Designing a minibinder against a Bacillales 2'-5' RNA ligase

An exposed protein strand poses a chemical problem: its backbone can already hydrogen-bond to water, so a partner must replace those bonds while fitting around the neighbouring side chains. Here the strand belonged to a 2'-5' RNA ligase from Bacillales, and the partner was a 64-residue minibinder. All structures and binding outcomes were computed, not measured.

Target sequence: MEIKFWPVGKEAKGGVTLERAIHIFPELEQVDLIQSVRKKYDPLYTCISPHITLVYPFESDITNTDLHHHVKQAVTGFQPFLIRLEEITASNDHYLFLNVKQGNDQIIALHDKLYTGPLVTYRSYMHTYLPHLTVGRLKHEHDVEEALKDTRSFNHRFETRVSQVIVERIDHNGLSIIDFAVSFP

Starting binder: SMVKFLVMILVEDRNGRYYLAEFVIEVPDDPFVYPSLNERIEATIKYLRRQGFTVDEDSETVRR

Predicted starting complex, target first:
Amino acid sequence: MEIKFWPVGKEAKGGVTLERAIHIFPELEQVDLIQSVRKKYDPLYTCISPHITLVYPFESDITNTDLHHHVKQAVTGFQPFLIRLEEITASNDHYLFLNVKQGNDQIIALHDKLYTGPLVTYRSYMHTYLPHLTVGRLKHEHDVEEALKDTRSFNHRFETRVSQVIVERIDHNGLSIIDFAVSFP
Amino acid sequence: SMVKFLVMILVEDRNGRYYLAEFVIEVPDDPFVYPSLNERIEATIKYLRRQGFTVDEDSETVRR
């Protein structure tokens, strides 16, 4: 359900707004296997590399300095951790996901820590957060059924160590531009 | 056979800014569905509160 918000007060902030998101970009030796699925089924294939979203796209006038300080504080309690990705499934709204089978608790903790302070108002509670790597978004249920059939033999397991989170800026064409990375201590 | 209801309700964000929140609920054109309309409005109010809004329930308007 879409909710429109019409301002009724007199507060206008004059800063430049940017669309940003925060992700894990896993470093995977066999990433081309993921990319071959995304090339078929993911409209964002040319706009962003394979990723696990921690903070979904939001529009704000938060400065890079303030956002960097927030992210650095949010990751202070983390150490590098192992993740494992495997199994393509369908999700609601015609997504195809490569699922996280190890490291879920750490990813969820990152998501929750990041959605505090200046970012708390951008958090959506309409859906439960489940860590995943999107490999497709399709228009129709029949297309999802065909893609699941096509990917049925996709049995690859991907493991990597996560040591940083990355803040992106999204340009007017939907292209991901990396603003900065923040490493775990 | 579907009826759209436009719902508007005043909300306040964590910075003290006020918005008129506008959303549409679609239900079957059946008089026995109206209790579920109220339940869906309440679910949306609960969602807005979880997003950090203070919701003025007395400001609710519903149009058909």

The binder's second strand paired with the target backbone at K4, W6 and V8, while nearby binder side chains covered target M1, I3 and F5. Each variant carried one swap in the incumbent, the best binder so far, and was judged against it.

The first variant, A21→Y, enlarged a second-strand alanine that rested against target F5. Predicted binding worsened sharply. No reliable bound arrangement emerged, probably because a tyrosine ring could not fit where a methyl group had sat.

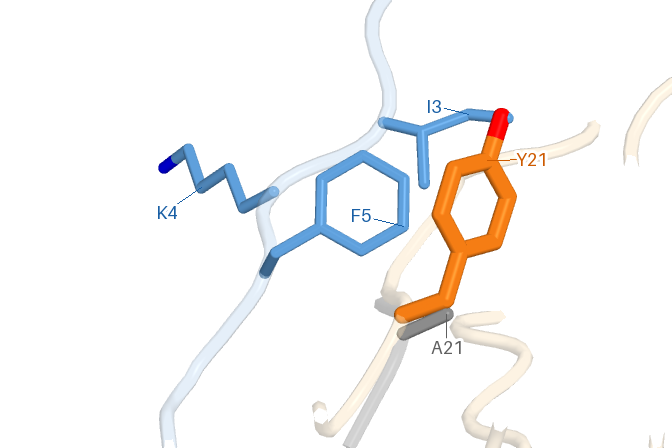
A21→Y on the earlier pose near target I3, K4 and F5, with the old side chain gray, the new one orange and target residues blue. Throughout, dashed lines are the polar contacts of just the one model drawn; the discussion ignores those that don't recur across predictions.

M8→Q put an amide at a first-strand position with no persistent target contact. It left the modelled hold about as it was. The binder shifted and its E22 gained a hydrogen bond to target W6, but without net benefit, so methionine stayed.

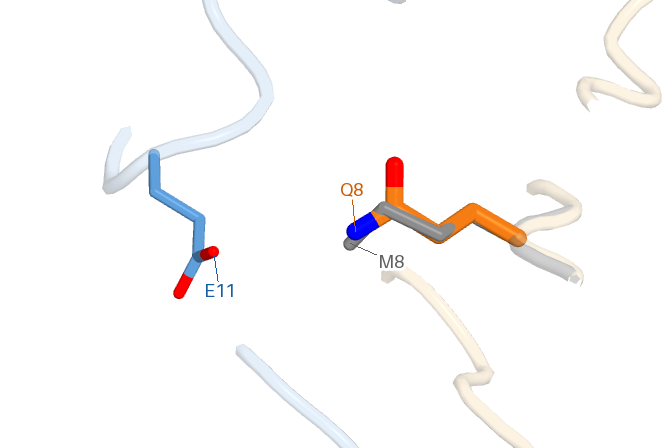
M8→Q on the new pose, with target E11.

L48→A shortened a helix leucine that lay against target I3 and F5. This was a large predicted regression from the incumbent. The binder could no longer be placed with confidence, suggesting that leucine's bulk was needed to cover those two hydrophobic residues.

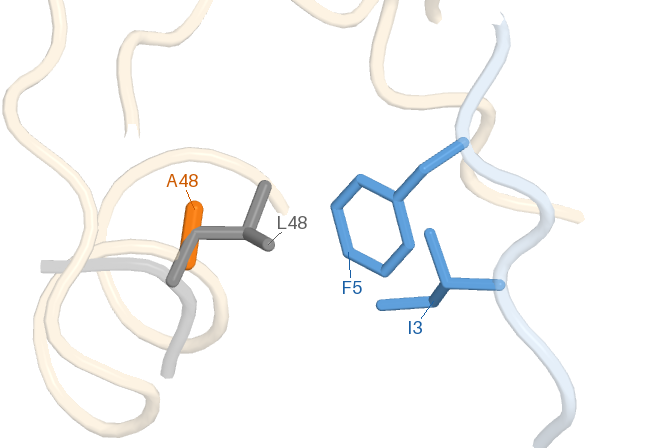
L48→A on the earlier pose, beside target I3 and F5.

Y47→F removed the hydroxyl from a helix tyrosine touching target I3. The complex was predicted to be about as stable as before. The ring still met I3, although in a different binding pose, so the hydroxyl seemed dispensable. The incumbent kept its tyrosine.

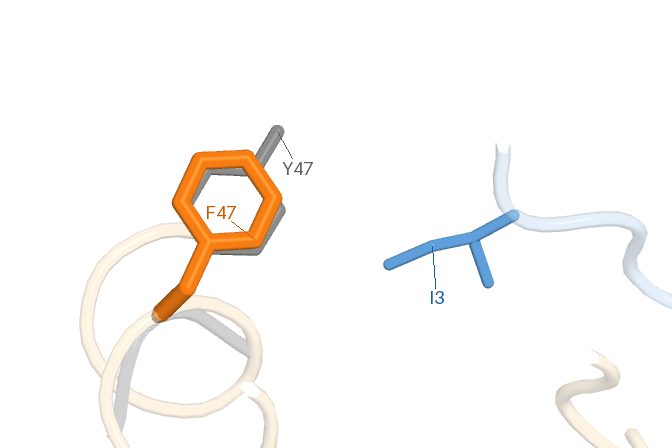
Y47→F on the new pose, beside target I3.

The binder was next altered by I41→V, trimming a helix residue that made no lasting contact with the target. Its computed grip was essentially unchanged. The pose shifted, but valine made no steady contact either, which may explain the indifference. The swap was not kept.

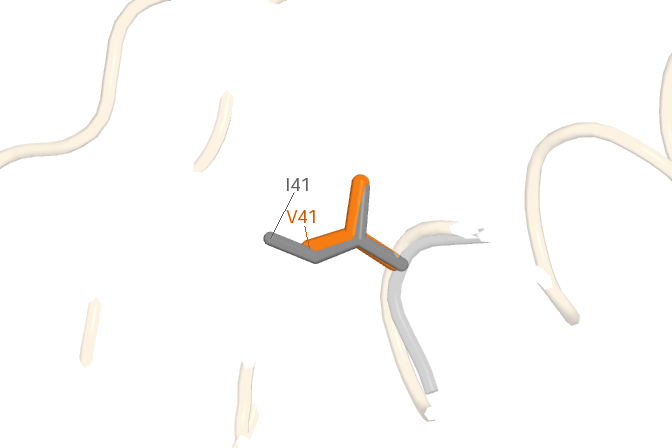
I41→V on the new pose, with no target residue near enough to draw.

L20→A cut back a second-strand residue whose backbone hydrogen-bonded to that of target W6. Predicted binding worsened, and no dependable pose remained. Alanine can make the same backbone bond, so the loss probably involved leucine's side chain, perhaps in shielding the pairing or supporting the strand.

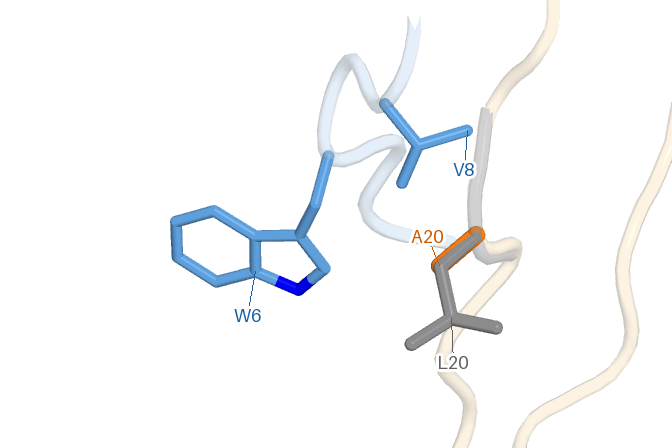
L20→A on the earlier pose, near target W6 and V8.

L20→T placed a small, polar, branched residue at the same position opposite target W6. It left the modelled hold looser, again with an uncertain pose. Threonine generally suits strands, so the two results together pointed to a need for leucine's size or hydrophobicity. Leucine stayed.

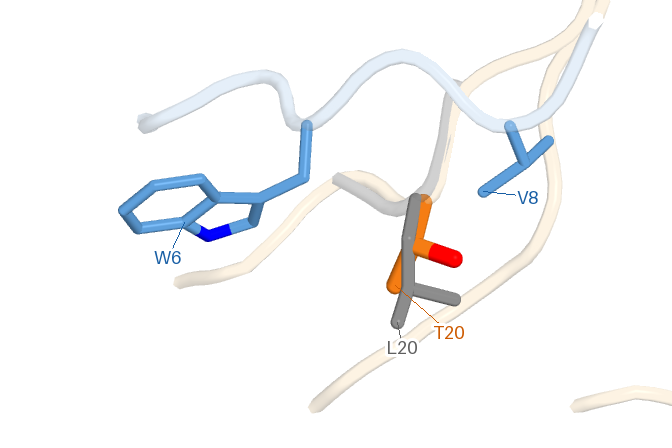
L20→T on the earlier pose, near target W6 and V8.

A21→V added two methyl groups to the alanine facing target F5. The prediction was a regression from the incumbent, though milder than with tyrosine. Neither replacement gave a trustworthy pose, consistent with a tight space that penalized added bulk. Alanine was retained.

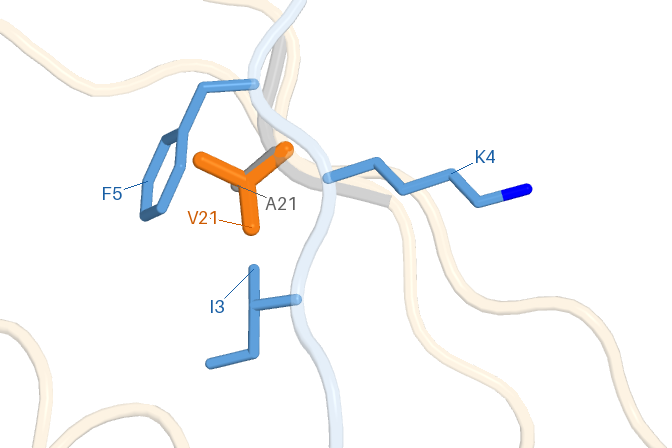
A21→V on the earlier pose, near target I3, K4 and F5.

N15→R lengthened a loop residue that had no regular partner on the target. The complex was predicted to be more stable, and this variant became the incumbent. In a shifted pose, arginine lay against target L44, I170 and G174 and hydrogen-bonded to the G174 backbone. Its long stem and polar tip apparently reached a surface that asparagine could not.

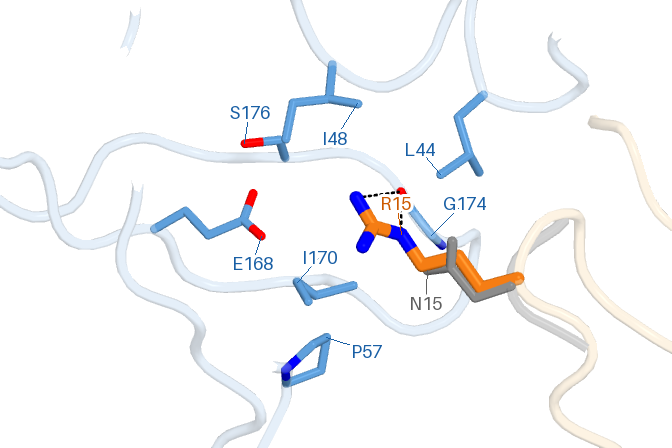
N15→R on the new pose, with target residues including L44, E168, I170 and G174.

D13→N neutralized a first-strand aspartate that only grazed target H172, N173 and G174. The computed grip tightened, and the swap was carried forward. Asparagine hydrogen-bonded to the backbone of target H172 and nestled against N173, while binder R17 gained a salt bridge to target E59. The amide probably helped because, unlike a carboxylate, it can donate a hydrogen bond.

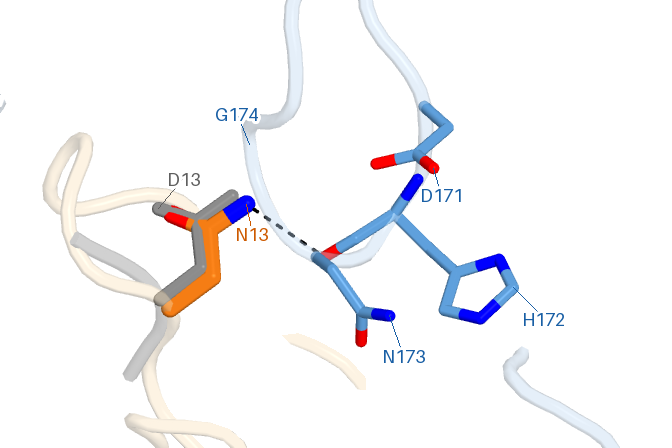
D13→N beside target D171, H172, N173 and G174.

R17→Q removed the charge from the second-strand arginine that formed salt bridges with target E19 and E59. Predicted binding worsened. Glutamine managed only a hydrogen bond to E19, suggesting that this acidic pair preferred a positive partner. Arginine stayed.

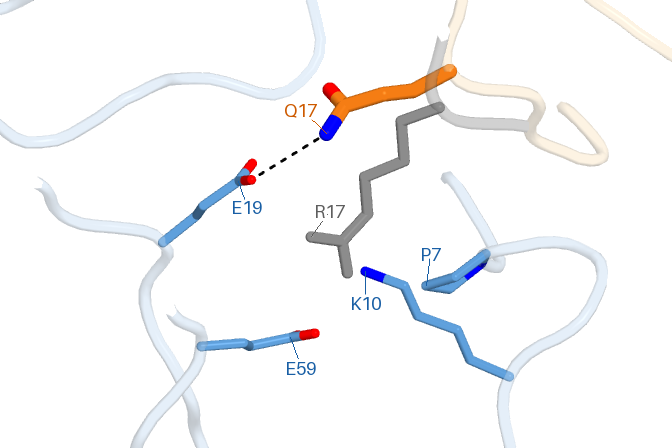
R17→Q with target P7, K10, E19 and E59.

R15→F replaced the loop arginine, which in the incumbent touched target L44, I170 and G174, bonded to the G174 backbone and also formed a salt bridge with E168. The swap left the modelled hold looser and was dropped. Phenylalanine found no steady contact, the pose shifted, binder N13 lost target H172 and N173, and binder F53 also lost H172. Hydrophobicity alone seemed a poor substitute for arginine's reach and polar tip.

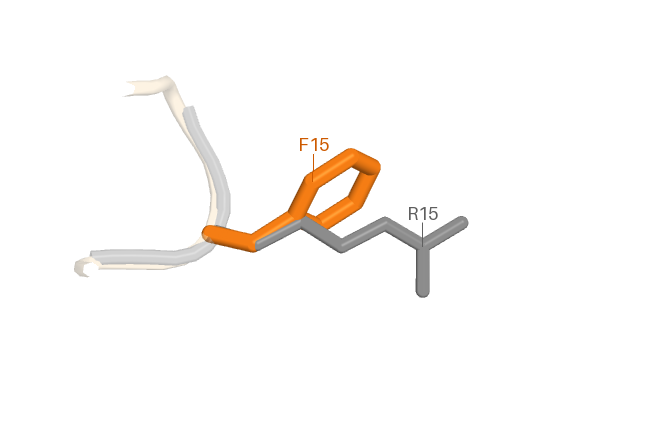
R15→F on the new pose, with no target residue near enough to draw.

E22→W introduced a bulky ring at a second-strand glutamate that paired with the backbone of target K4 and leaned on target W6. The result was a large predicted regression, with no convincing pose. Tryptophan may have crowded the strand pairing, though losing the charge could also have mattered. Glutamate was kept.

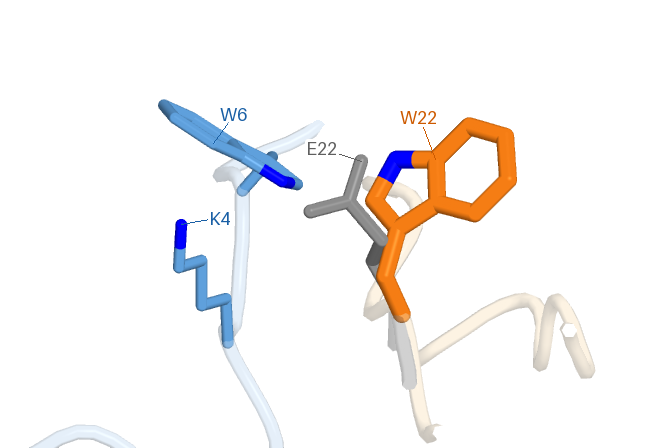
E22→W on the earlier pose, near target K4 and W6.

N13→R replaced the asparagine that bonded to the backbone of target H172 and touched N173. The complex was predicted to be far less stable, so asparagine stayed. The new arginine met target G174 instead, and the binder shifted. Binder R14 traded target C47 for P57, I170 and a salt bridge with E168, while binder R15 lost target I170 and its bond to G174. The long side chain probably displaced the loop, at a cost the new contacts did not repay.

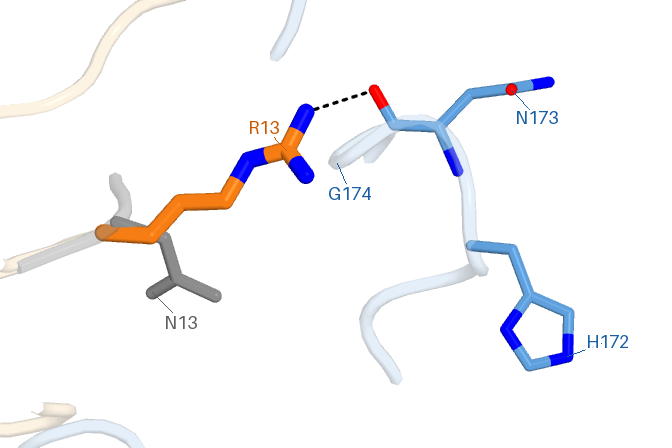
N13→R on the new pose, beside target H172, N173 and G174.

Y18→R altered a second-strand residue that paired with target V8 through its backbone. The computed grip tightened, making this variant the incumbent. Arginine preserved the backbone bond and also rested against V8, so its flexible hydrocarbon stem may have fitted there better than a rigid ring. No salt bridge appeared to account for the gain.

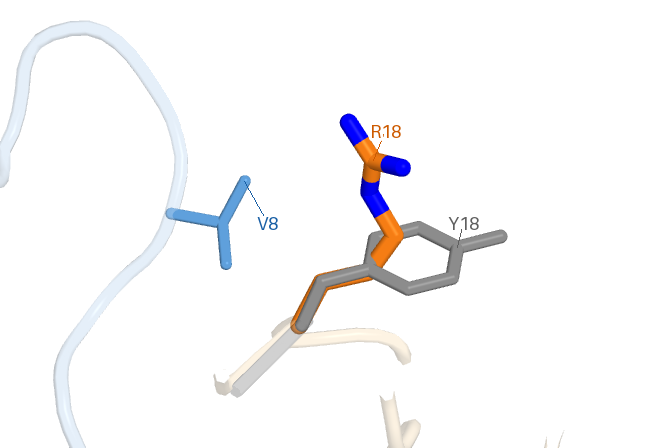
Y18→R beside target V8.

R14→I put a branched hydrocarbon in place of a loop arginine that touched target C47. Predicted binding improved, and the swap was kept. Isoleucine settled against target L44 instead, plausibly a better match because two nonpolar side chains can shield each other from water.

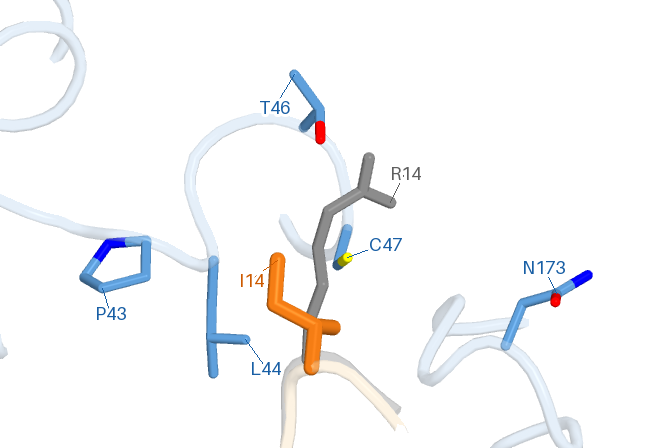
R14→I with target P43, L44, T46, C47 and N173.

The best design overall combined D13→N, R14→I, N15→R and Y18→R. It had a confidently modelled interface and was predicted to bind far better than the start.

Final binder: SMVKFLVMILVENIRGRRYLAEFVIEVPDDPFVYPSLNERIEATIKYLRRQGFTVDEDSETVRR

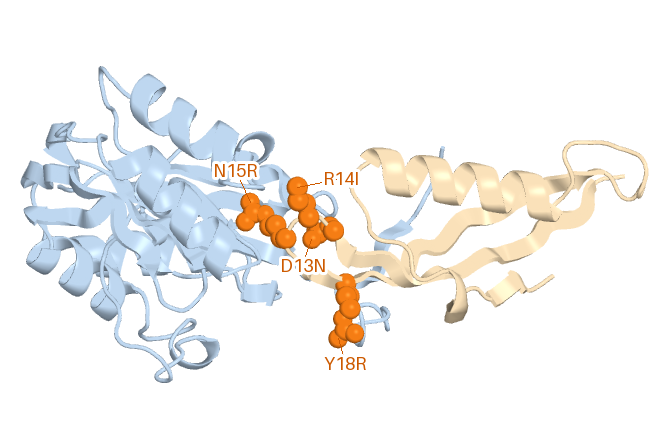
The whole final complex, with the target pale blue, the binder pale orange and side chains that differ from the start as orange spheres.

For this target, the predictions favored a binder strand whose positions 18, 20 and 22 paired with the backbone of target V8, W6 and K4. Along that strand they preferred arginine at 18, leucine over smaller residues at 20, a tiny side chain at 21 and glutamate over tryptophan at 22. Target I3 and F5 were covered by hydrophobic binder residues, notably L48, alongside V11, Y19, F23, F53 and either aromatic ring tried at 47.

The predicted gains clustered in and around the binder's loop: a short neutral amide at 13 for the backbone of target H172, a branched hydrophobe at 14 for target L44, and arginine at 15 to reach target I170 and G174. A positive charge at binder position 17 was worth keeping opposite target E19 and E59. The predictions argued against adding bulk at binder positions 13, 21 or 22, shrinking the leucines at 20 or 48, and giving up the arginines at 15 or 17.